Engineer: The target is a winged helix DNA-binding domain-containing protein, with this sequence: MSTDEVIHQSTRLRIMAILHTLDRREALEFTRLKDMVEATHGNLGAHIETLARVGYVDVEKLFVERRPQTRVWATTVGRRAFRSHAAWLRAILDEAEPAADRPQRRTRRRSS

The starting binder is an antibody Fv: VH: QVQLVQSGAEVKKPGSSVKVSCKASGYTFTDGLINWVRQAPGQGLEYLGIIIPAYGATNYNEKFKGRVTITADKSTSTAYMELSSLRSEDTAVYYCARIWYDLESATYHMDVWGQGTMVTVSS VL: DVVMTQSPLSLPVTLGQPASISCRSSQSLLNSFGKTALYWFQQRPGQSPRRLIYQASNRDSGVPDRFSGSGSGTDFTLKISRVEAEDVGVYYCMQLLTGRPTFGQGTKLEIK

Modelled complex:
């Protein structure tokens, strides 16, 4: 098991993980985000509404070549919240029973 | 309502093992963590370990390394704690408790406790 | 590990009088999101712990307003403005800054 798999457990955490990797001013188009998290249109829409309500993402609706497009990006608050969550989970996993390929730890002793 | 319901009291002999269950309800089991804490008679609270049910990932208190095993069954929303090689000083009430990430406050909480399971170790 | 130190460990109080419990941590409990990972629990005789205060100062649902928490950094206080008979029990502070919680030793509150 890996830390990245744990952090991406829920669809909302997977959304934030993807958006967190982008530059602060970079938005991701809704359909592309949908494909990356492997969600249905309605399912992703509901998660984005939840994240927007708590201020973790912003949504922009616009027209490109006369077609509607929805763009999503993580806010500064959302990026900080995701980093805090990920750091907390990493602390648990860094103290867990060692996987064979963990290269660095505070000590050489692995929890088991 | 979020609930954690634990298995009943047990009386055990030194050298044996005990397995305590903790059934969760009222939330998506894989979205929270389950933590185990014990309390010897007249003593304070002592951390045993934690599990992330979605992946079975665990972390244990080094004091109990080699003797404690924490598992989870996603299909029944139940966590288990097994303590082996029991000694009289393992006599305690064992609690499970949920750790939950609250999206709106962006923090972790230990908000719900099971009712506790008394484990008595005596010859 | 983060060491949590409570005082006093035994607190006899006259019914109707105030009570104050101190908790000190071996390191700051302020997380990277600006929240304080300090919690207070009440354990009545024969019962499991019940959360009273989260994030140092917020009362949990259903907790009477005679309970209040304060403090920051490494020094924290739980106050009961007027002790009632139902307040008898043991009070614990706990940190959840990282993946491993640690608890104070407990303060046994009794009516004298």

Which part of the target are we looking at?

Analyst: A mostly helical surface that includes Q9, R12 and L13, a patch around T50 and loop residue Y56, and the stretch from V77 to A96. Target residues have no prefix, while H: and L: mark the binder's heavy and light chains, each numbered sequentially. All structures and changes in binding here come from computation, not measurement.

Engineer: I'll call the best design so far the template. Would H:A57V in CDR-H2, with H:Y101F and H:Y108F in CDR-H3, help or hurt the interaction?

Analyst: The start has no reliable pose, so its contacts are unknown. The edits are predicted to hurt. This candidate cannot be placed reliably either, leaving no way to separate the effects of the larger valine and the lost hydroxyls.

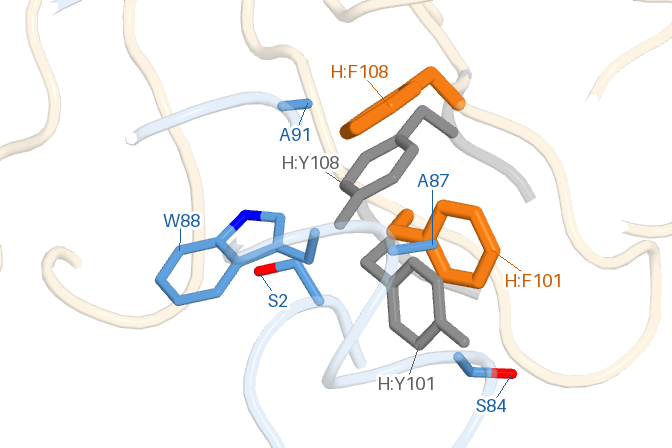
H:Y101F and H:Y108F near S84 and W88, with the old binder overlaid on the new pose, old side chains gray, new ones orange and target residues blue. Dashes in these pictures mark polar contacts in a single prediction; the description keeps to bonds found in a majority of the models.

Engineer: Suppose H:Y101F and H:Y108F came with H:T58A in CDR-H2 instead. Would this be a poorer binder?

Analyst: Yes, a poorer one, by prediction, and again the pose is uncertain. Both candidates remove the same tyrosine hydroxyls, which casts suspicion on that pair of edits without isolating either.

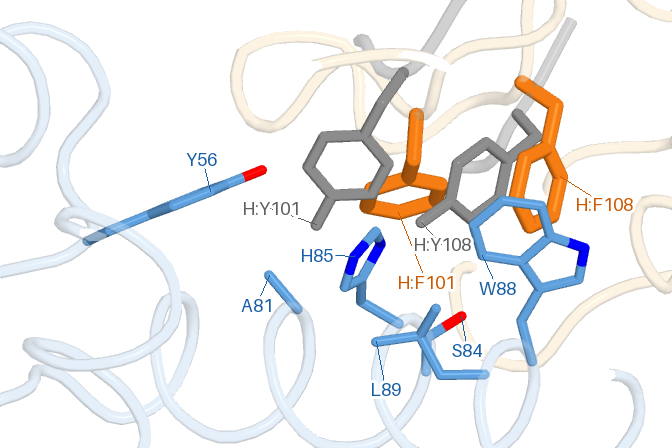
H:Y101F and H:Y108F with Y56, A81, H85 and W88.

Engineer: Would a candidate with H:A54R in CDR-H2 and L:G99K in CDR-L3 outcompete the template?

Analyst: No, it is expected to lose. Two small residues become long and positively charged, but there is no dependable pose to explain the result.

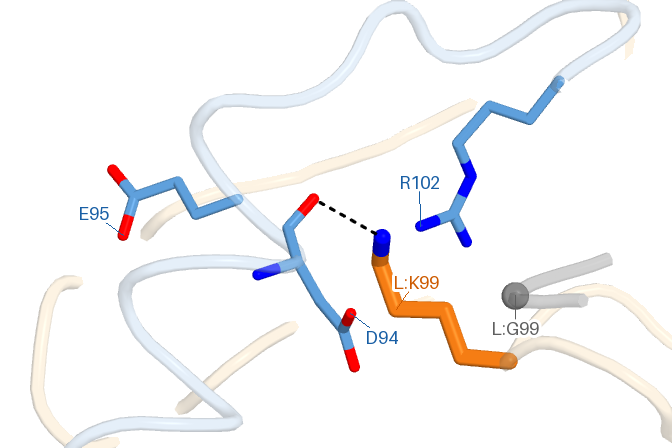
L:G99K near D94, E95 and R102, with the old binder overlaid on the new pose.

Engineer: If H:Y108M and L:G99L were adopted, would they be worth keeping?

Analyst: No, predicted binding declines. Losing an aromatic ring or glycine's flexibility could matter, though the pose remains unresolved. The start is still the template.

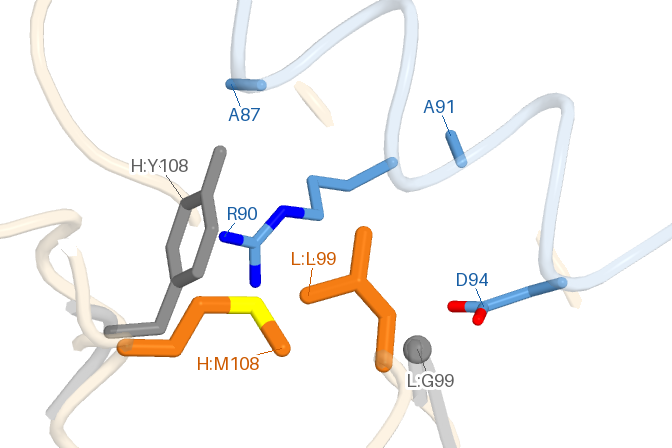
H:Y108M and L:G99L near A87, R90 and A91, with the old binder overlaid on the new pose.

Engineer: Up, down, or flat: binding after H:Y55W in CDR-H2 plus H:Y101H?

Analyst: Up, by a large predicted margin, and this becomes the template. A credible pose appears, yet H:W55 has no consistent partner and H:H101 only grazes H85. Those contacts do not explain the gain, and this pair alone cannot tell us which edit matters.

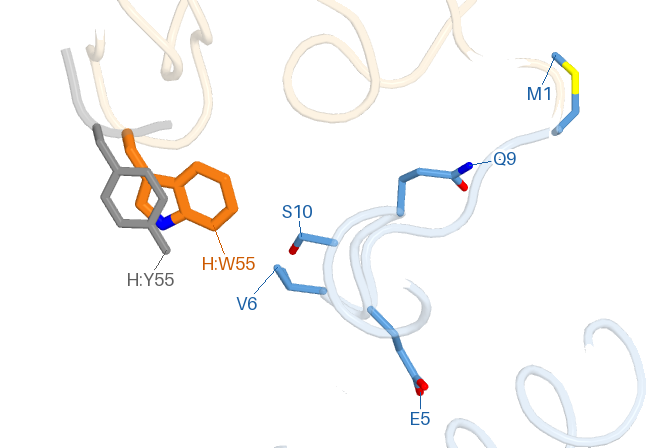
H:Y55W with E5, V6, Q9 and S10.

Engineer: In that pose, H:E104 in CDR-H3 just brushes V54 and Y56. Would H:E104L help or hurt?

Analyst: Hurt, in the prediction. Leucine rests against R12, T50 and V54, with a backbone hydrogen bond to Y56. The pose shifts, however, and although H:W100 and H:H101 gain contacts, neighboring H:L103 leaves L51. That rearrangement may cost more than the new packing returns in this template.

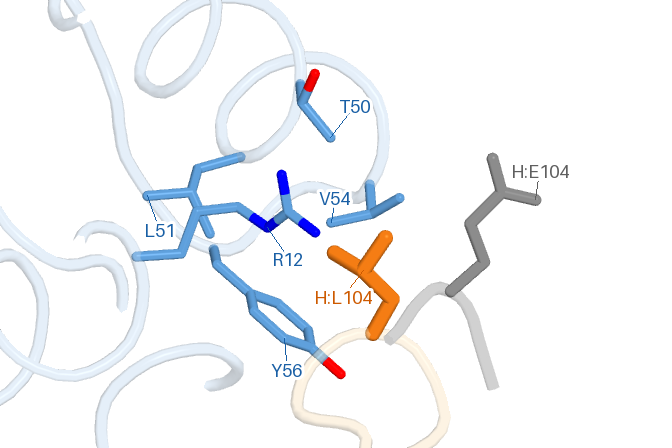
H:E104L with R12, T50, L51, V54 and Y56.

Engineer: Suppose H:E104L came with H:Y108F and L:T98V. H:Y108 lies against H85 and W88 and hydrogen-bonds to H85, while L:T98 touches A91 and has a backbone hydrogen bond to W88. Would the binder be poorer?

Analyst: Yes, far poorer as modelled, with no trustworthy pose. Phenylalanine lacks the hydroxyl that presumably bonds to H85, which is one possible cause among three simultaneous edits.

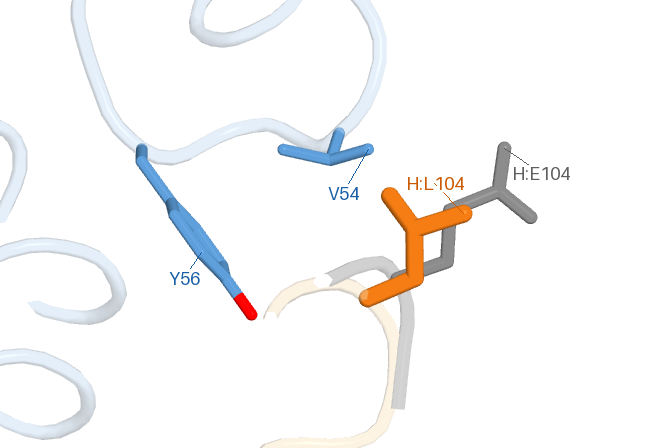
H:E104L near V54 and Y56, with the candidate overlaid on the template's pose.

Engineer: L:G99 shares a backbone-to-backbone hydrogen bond with W88. Would L:G99P outcompete the template?

Analyst: Plausibly not; they are predicted to be evenly matched, so the template stays. Proline has no backbone NH to donate, but its ring meets W88, A91 and I92. As the pose shifts, L:S32 gains a backbone hydrogen bond to R80, while H:L103 loses L51 and L:F33 loses V77. The gains and losses seem to cancel.

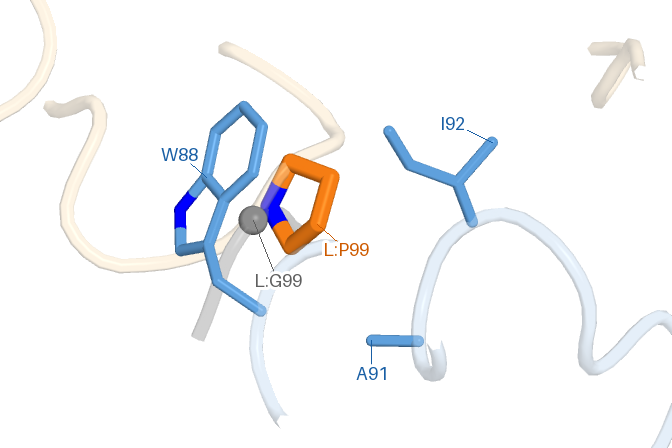
L:G99P with W88, A91 and I92.

Engineer: H:W55 has no steady contact in the template. If H:W55Y were adopted, would it be worth keeping?

Analyst: No, computed binding declines. Tyrosine reaches E5, V6 and Q9 and hydrogen-bonds to the E5 backbone, but contacts elsewhere with I92, V77 and W88 are lost. This isolates a preference for tryptophan, perhaps because it lets the other loops sit better along that helix.

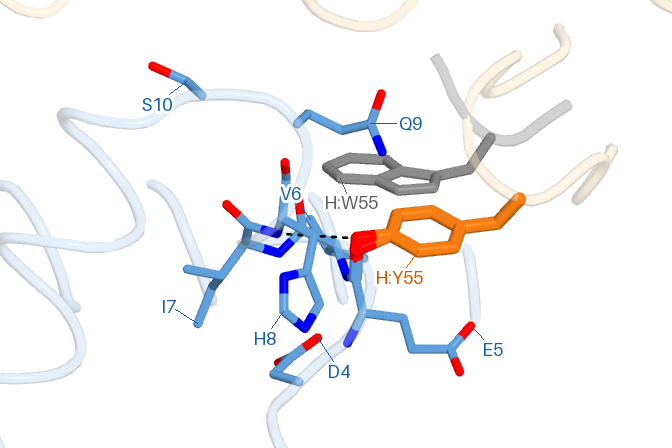
H:W55Y with the target stretch from D4 to S10.

Engineer: H:I50 in CDR-H2 touches I92. L:L96 leans on W88, and both it and L:G99 have backbone hydrogen bonds to that residue. Up, down, or flat after H:I50W, L:L96Y and L:G99F?

Analyst: Sharply down in the prediction, and no clear pose survives. Three new aromatic side chains may overcrowd the area around W88 and I92, though none can be blamed individually.

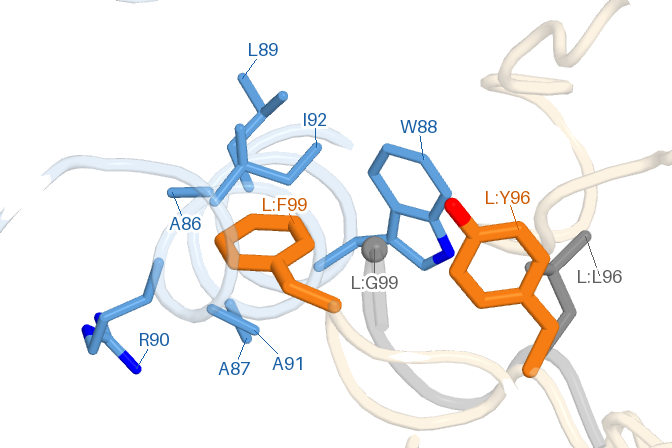
L:G99F and L:L96Y near W88, A91 and I92, with the candidate overlaid on the template's pose.

Engineer: H:H101 grazes H85, H:E104 brushes V54 and Y56, and L:G99 bonds to the W88 backbone. Would H:H101Y, H:E104L and L:G99P together help or hurt?

Analyst: Help, by prediction, and all three enter the template. In a shifted pose, H:Y101 lies against L13 and H85 and hydrogen-bonds to the A81 backbone. H:L104 meets R12 and T50, with a backbone hydrogen bond to Y56, and L:P99 meets W88, A91 and I92. H:D31 also gains a hydrogen bond to S10, though some packing elsewhere is lost.

Alone, the leucine is unfavorable and the proline neutral. Tyrosine's longer reach may stabilize a pose that suits them, but the result belongs to the combination.

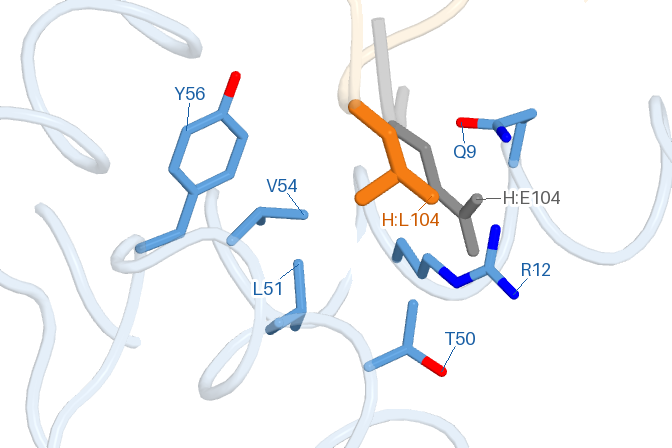
H:E104L near R12, T50 and Y56, with the old binder overlaid on the new pose.

Engineer: H:L104 now sits against R12 and T50, and H:A106 hardly reaches Y56. Suppose H:L104Y and H:A106W were present. Would the binder be poorer?

Analyst: Yes, it is expected to be much poorer. Its placement is uncertain, so I can only infer that two large rings fit badly in this part of CDR-H3.

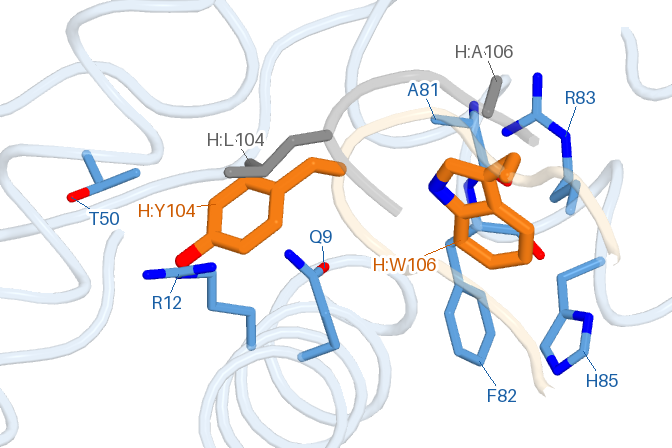
H:L104Y and H:A106W near R12, T50 and H85, with the candidate overlaid on the template's pose.

Engineer: H:W100 contacts M1 and Q9, and H:Y108 still engages H85 and W88. Would a candidate with H:W100S and H:Y108F outcompete the template?

Analyst: No, it is predicted to lose heavily, with no convincing pose. Serine gives up a broad packing surface and phenylalanine gives up a hydrogen-bonding group. Either loss, or both, could be responsible.

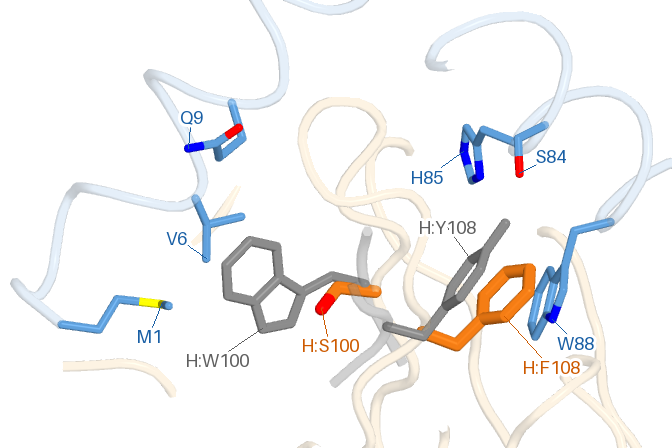
H:Y108F and H:W100S near M1, Q9, H85 and W88, with the candidate overlaid on the template's pose.

Engineer: H:T58 makes only glancing contact with I92 and A96. If H:T58A were adopted alone, would it be worth keeping?

Analyst: Yes, modelled binding improves, and it joins the template. Alanine skims the same residues, while H:W100 picks up E5. A smaller side chain may let CDR-H2 settle, but the local contacts offer no clear explanation. This edit also appears in an earlier losing candidate, so a group's result is a poor guide to each member.

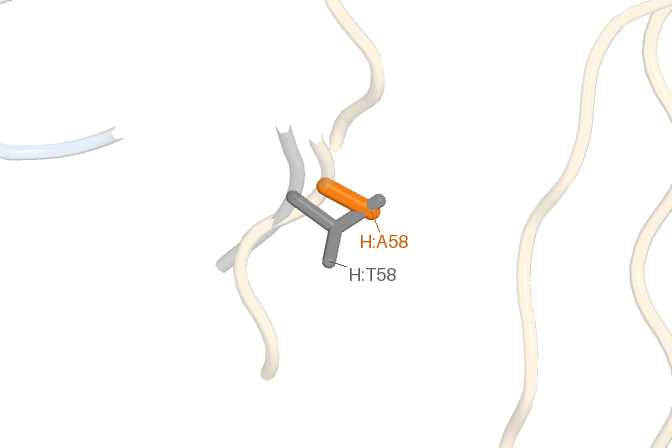
H:T58A with the old binder overlaid on the new pose and no target residue close enough to draw.

Engineer: H:I52 in CDR-H2 nestles against W88, L89 and I92, and H:Y108 touches and hydrogen-bonds to H85. Up, down, or flat after H:I52V and H:Y108T?

Analyst: Down, as computed. Valine retains only I92, and threonine touches W88 instead of H85. H:Y101 also loses L13. Both replacements are probably too short for the original partners, though their separate costs are unknown.

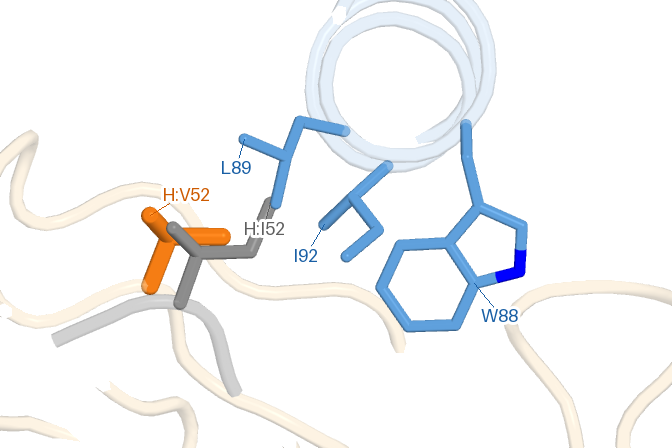
H:I52V with W88, L89 and I92.

Engineer: Take H:I52Y at that same hydrophobic patch, plus H:S105L and L:F33V. H:S105 lightly touches Y56, and L:F33 in CDR-L1 covers V77, R80 and A81. Would they help or hurt?

Analyst: Hurt badly, the prediction says, leaving no reliable pose. Tyrosine might crowd the patch, and valine could hardly span the surface that phenylalanine covers. The leucine's part is unclear.

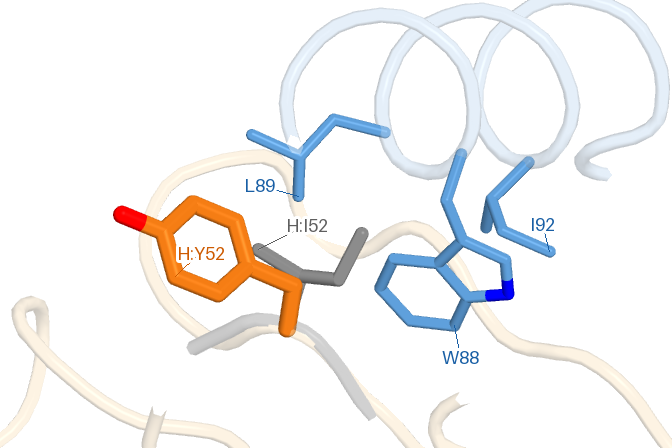
H:I52Y near W88, L89 and I92, with the candidate overlaid on the template's pose.

Engineer: H:Y101 links L13, H85 and the A81 backbone. Suppose H:Y101N were present. Would the binder be poorer?

Analyst: Yes, far poorer by prediction. Asparagine touches and hydrogen-bonds to H85 but reaches neither L13 nor A81. The pose shifts, breaking the hydrogen bonds from H:D31 to S10 and from H:D102 to Q9. This single edit suggests that tyrosine's bridge between two helices holds the surrounding interface in place.

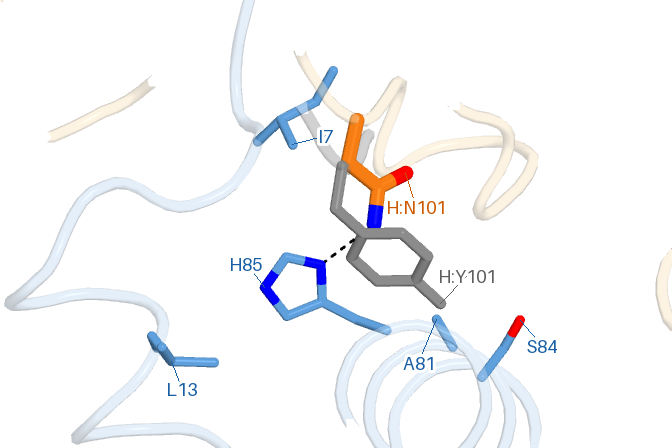
H:Y101N with L13, A81, S84 and H85.

Engineer: Which design ranks best overall?

Analyst: The one carrying H:Y55W, H:T58A, H:E104L and L:G99P, with H:Y101 as in the start: VH: QVQLVQSGAEVKKPGSSVKVSCKASGYTFTDGLINWVRQAPGQGLEYLGIIIPAWGAANYNEKFKGRVTITADKSTSTAYMELSSLRSEDTAVYYCARIWYDLLSATYHMDVWGQGTMVTVSS VL: DVVMTQSPLSLPVTLGQPASISCRSSQSLLNSFGKTALYWFQQRPGQSPRRLIYQASNRDSGVPDRFSGSGSGTDFTLKISRVEAEDVGVYYCMQLLTPRPTFGQGTKLEIK

It is predicted to bind far better than the start, with moderate confidence in the modelled interface.

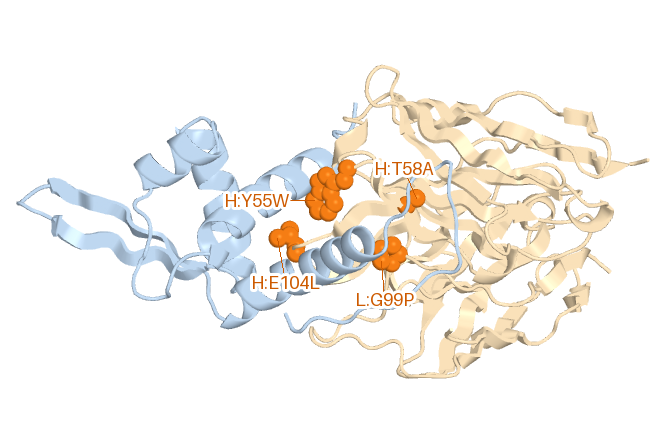
The whole final complex, with the target pale blue, the binder pale orange and side chains that differ from the start as orange spheres.

Engineer: What does this target want from a binder?

Analyst: The predictions favor a CDR-H3 that joins the target's helices through aromatic and aliphatic side chains. H:Y101 has the most direct support, offering a ring for L13 and H85 and a hydrogen bond for A81. Around it, H:W100 covers E5, V6 and Q9, H:L103 sits among R12, L13, M16, Y56 and A81, and H:Y108 bonds to H85. H:L104 is favored only alongside H:Y101 and L:P99.

Along W88 to L93, they favor closely fitted nonpolar residues: H:I50, H:I52, L:P99 and H:W55, which meets L89 and L93 in the final model, with a small H:A58 at the edge. L:F33 covers the V77 end of that helix. Polar contacts complete the interface, including a salt bridge from H:R98 to D4 and hydrogen bonds from H:D31 to S10, H:D102 to Q9 and L:S32 to R80.

They disfavor asparagine in place of H:Y101 and tyrosine in place of H:W55. With less certainty, because the edits come in groups, they also disfavor replacing H:Y108, shrinking H:W100, H:I52 or L:F33, and adding large rings beside W88 and I92 or at H:L104 and H:A106.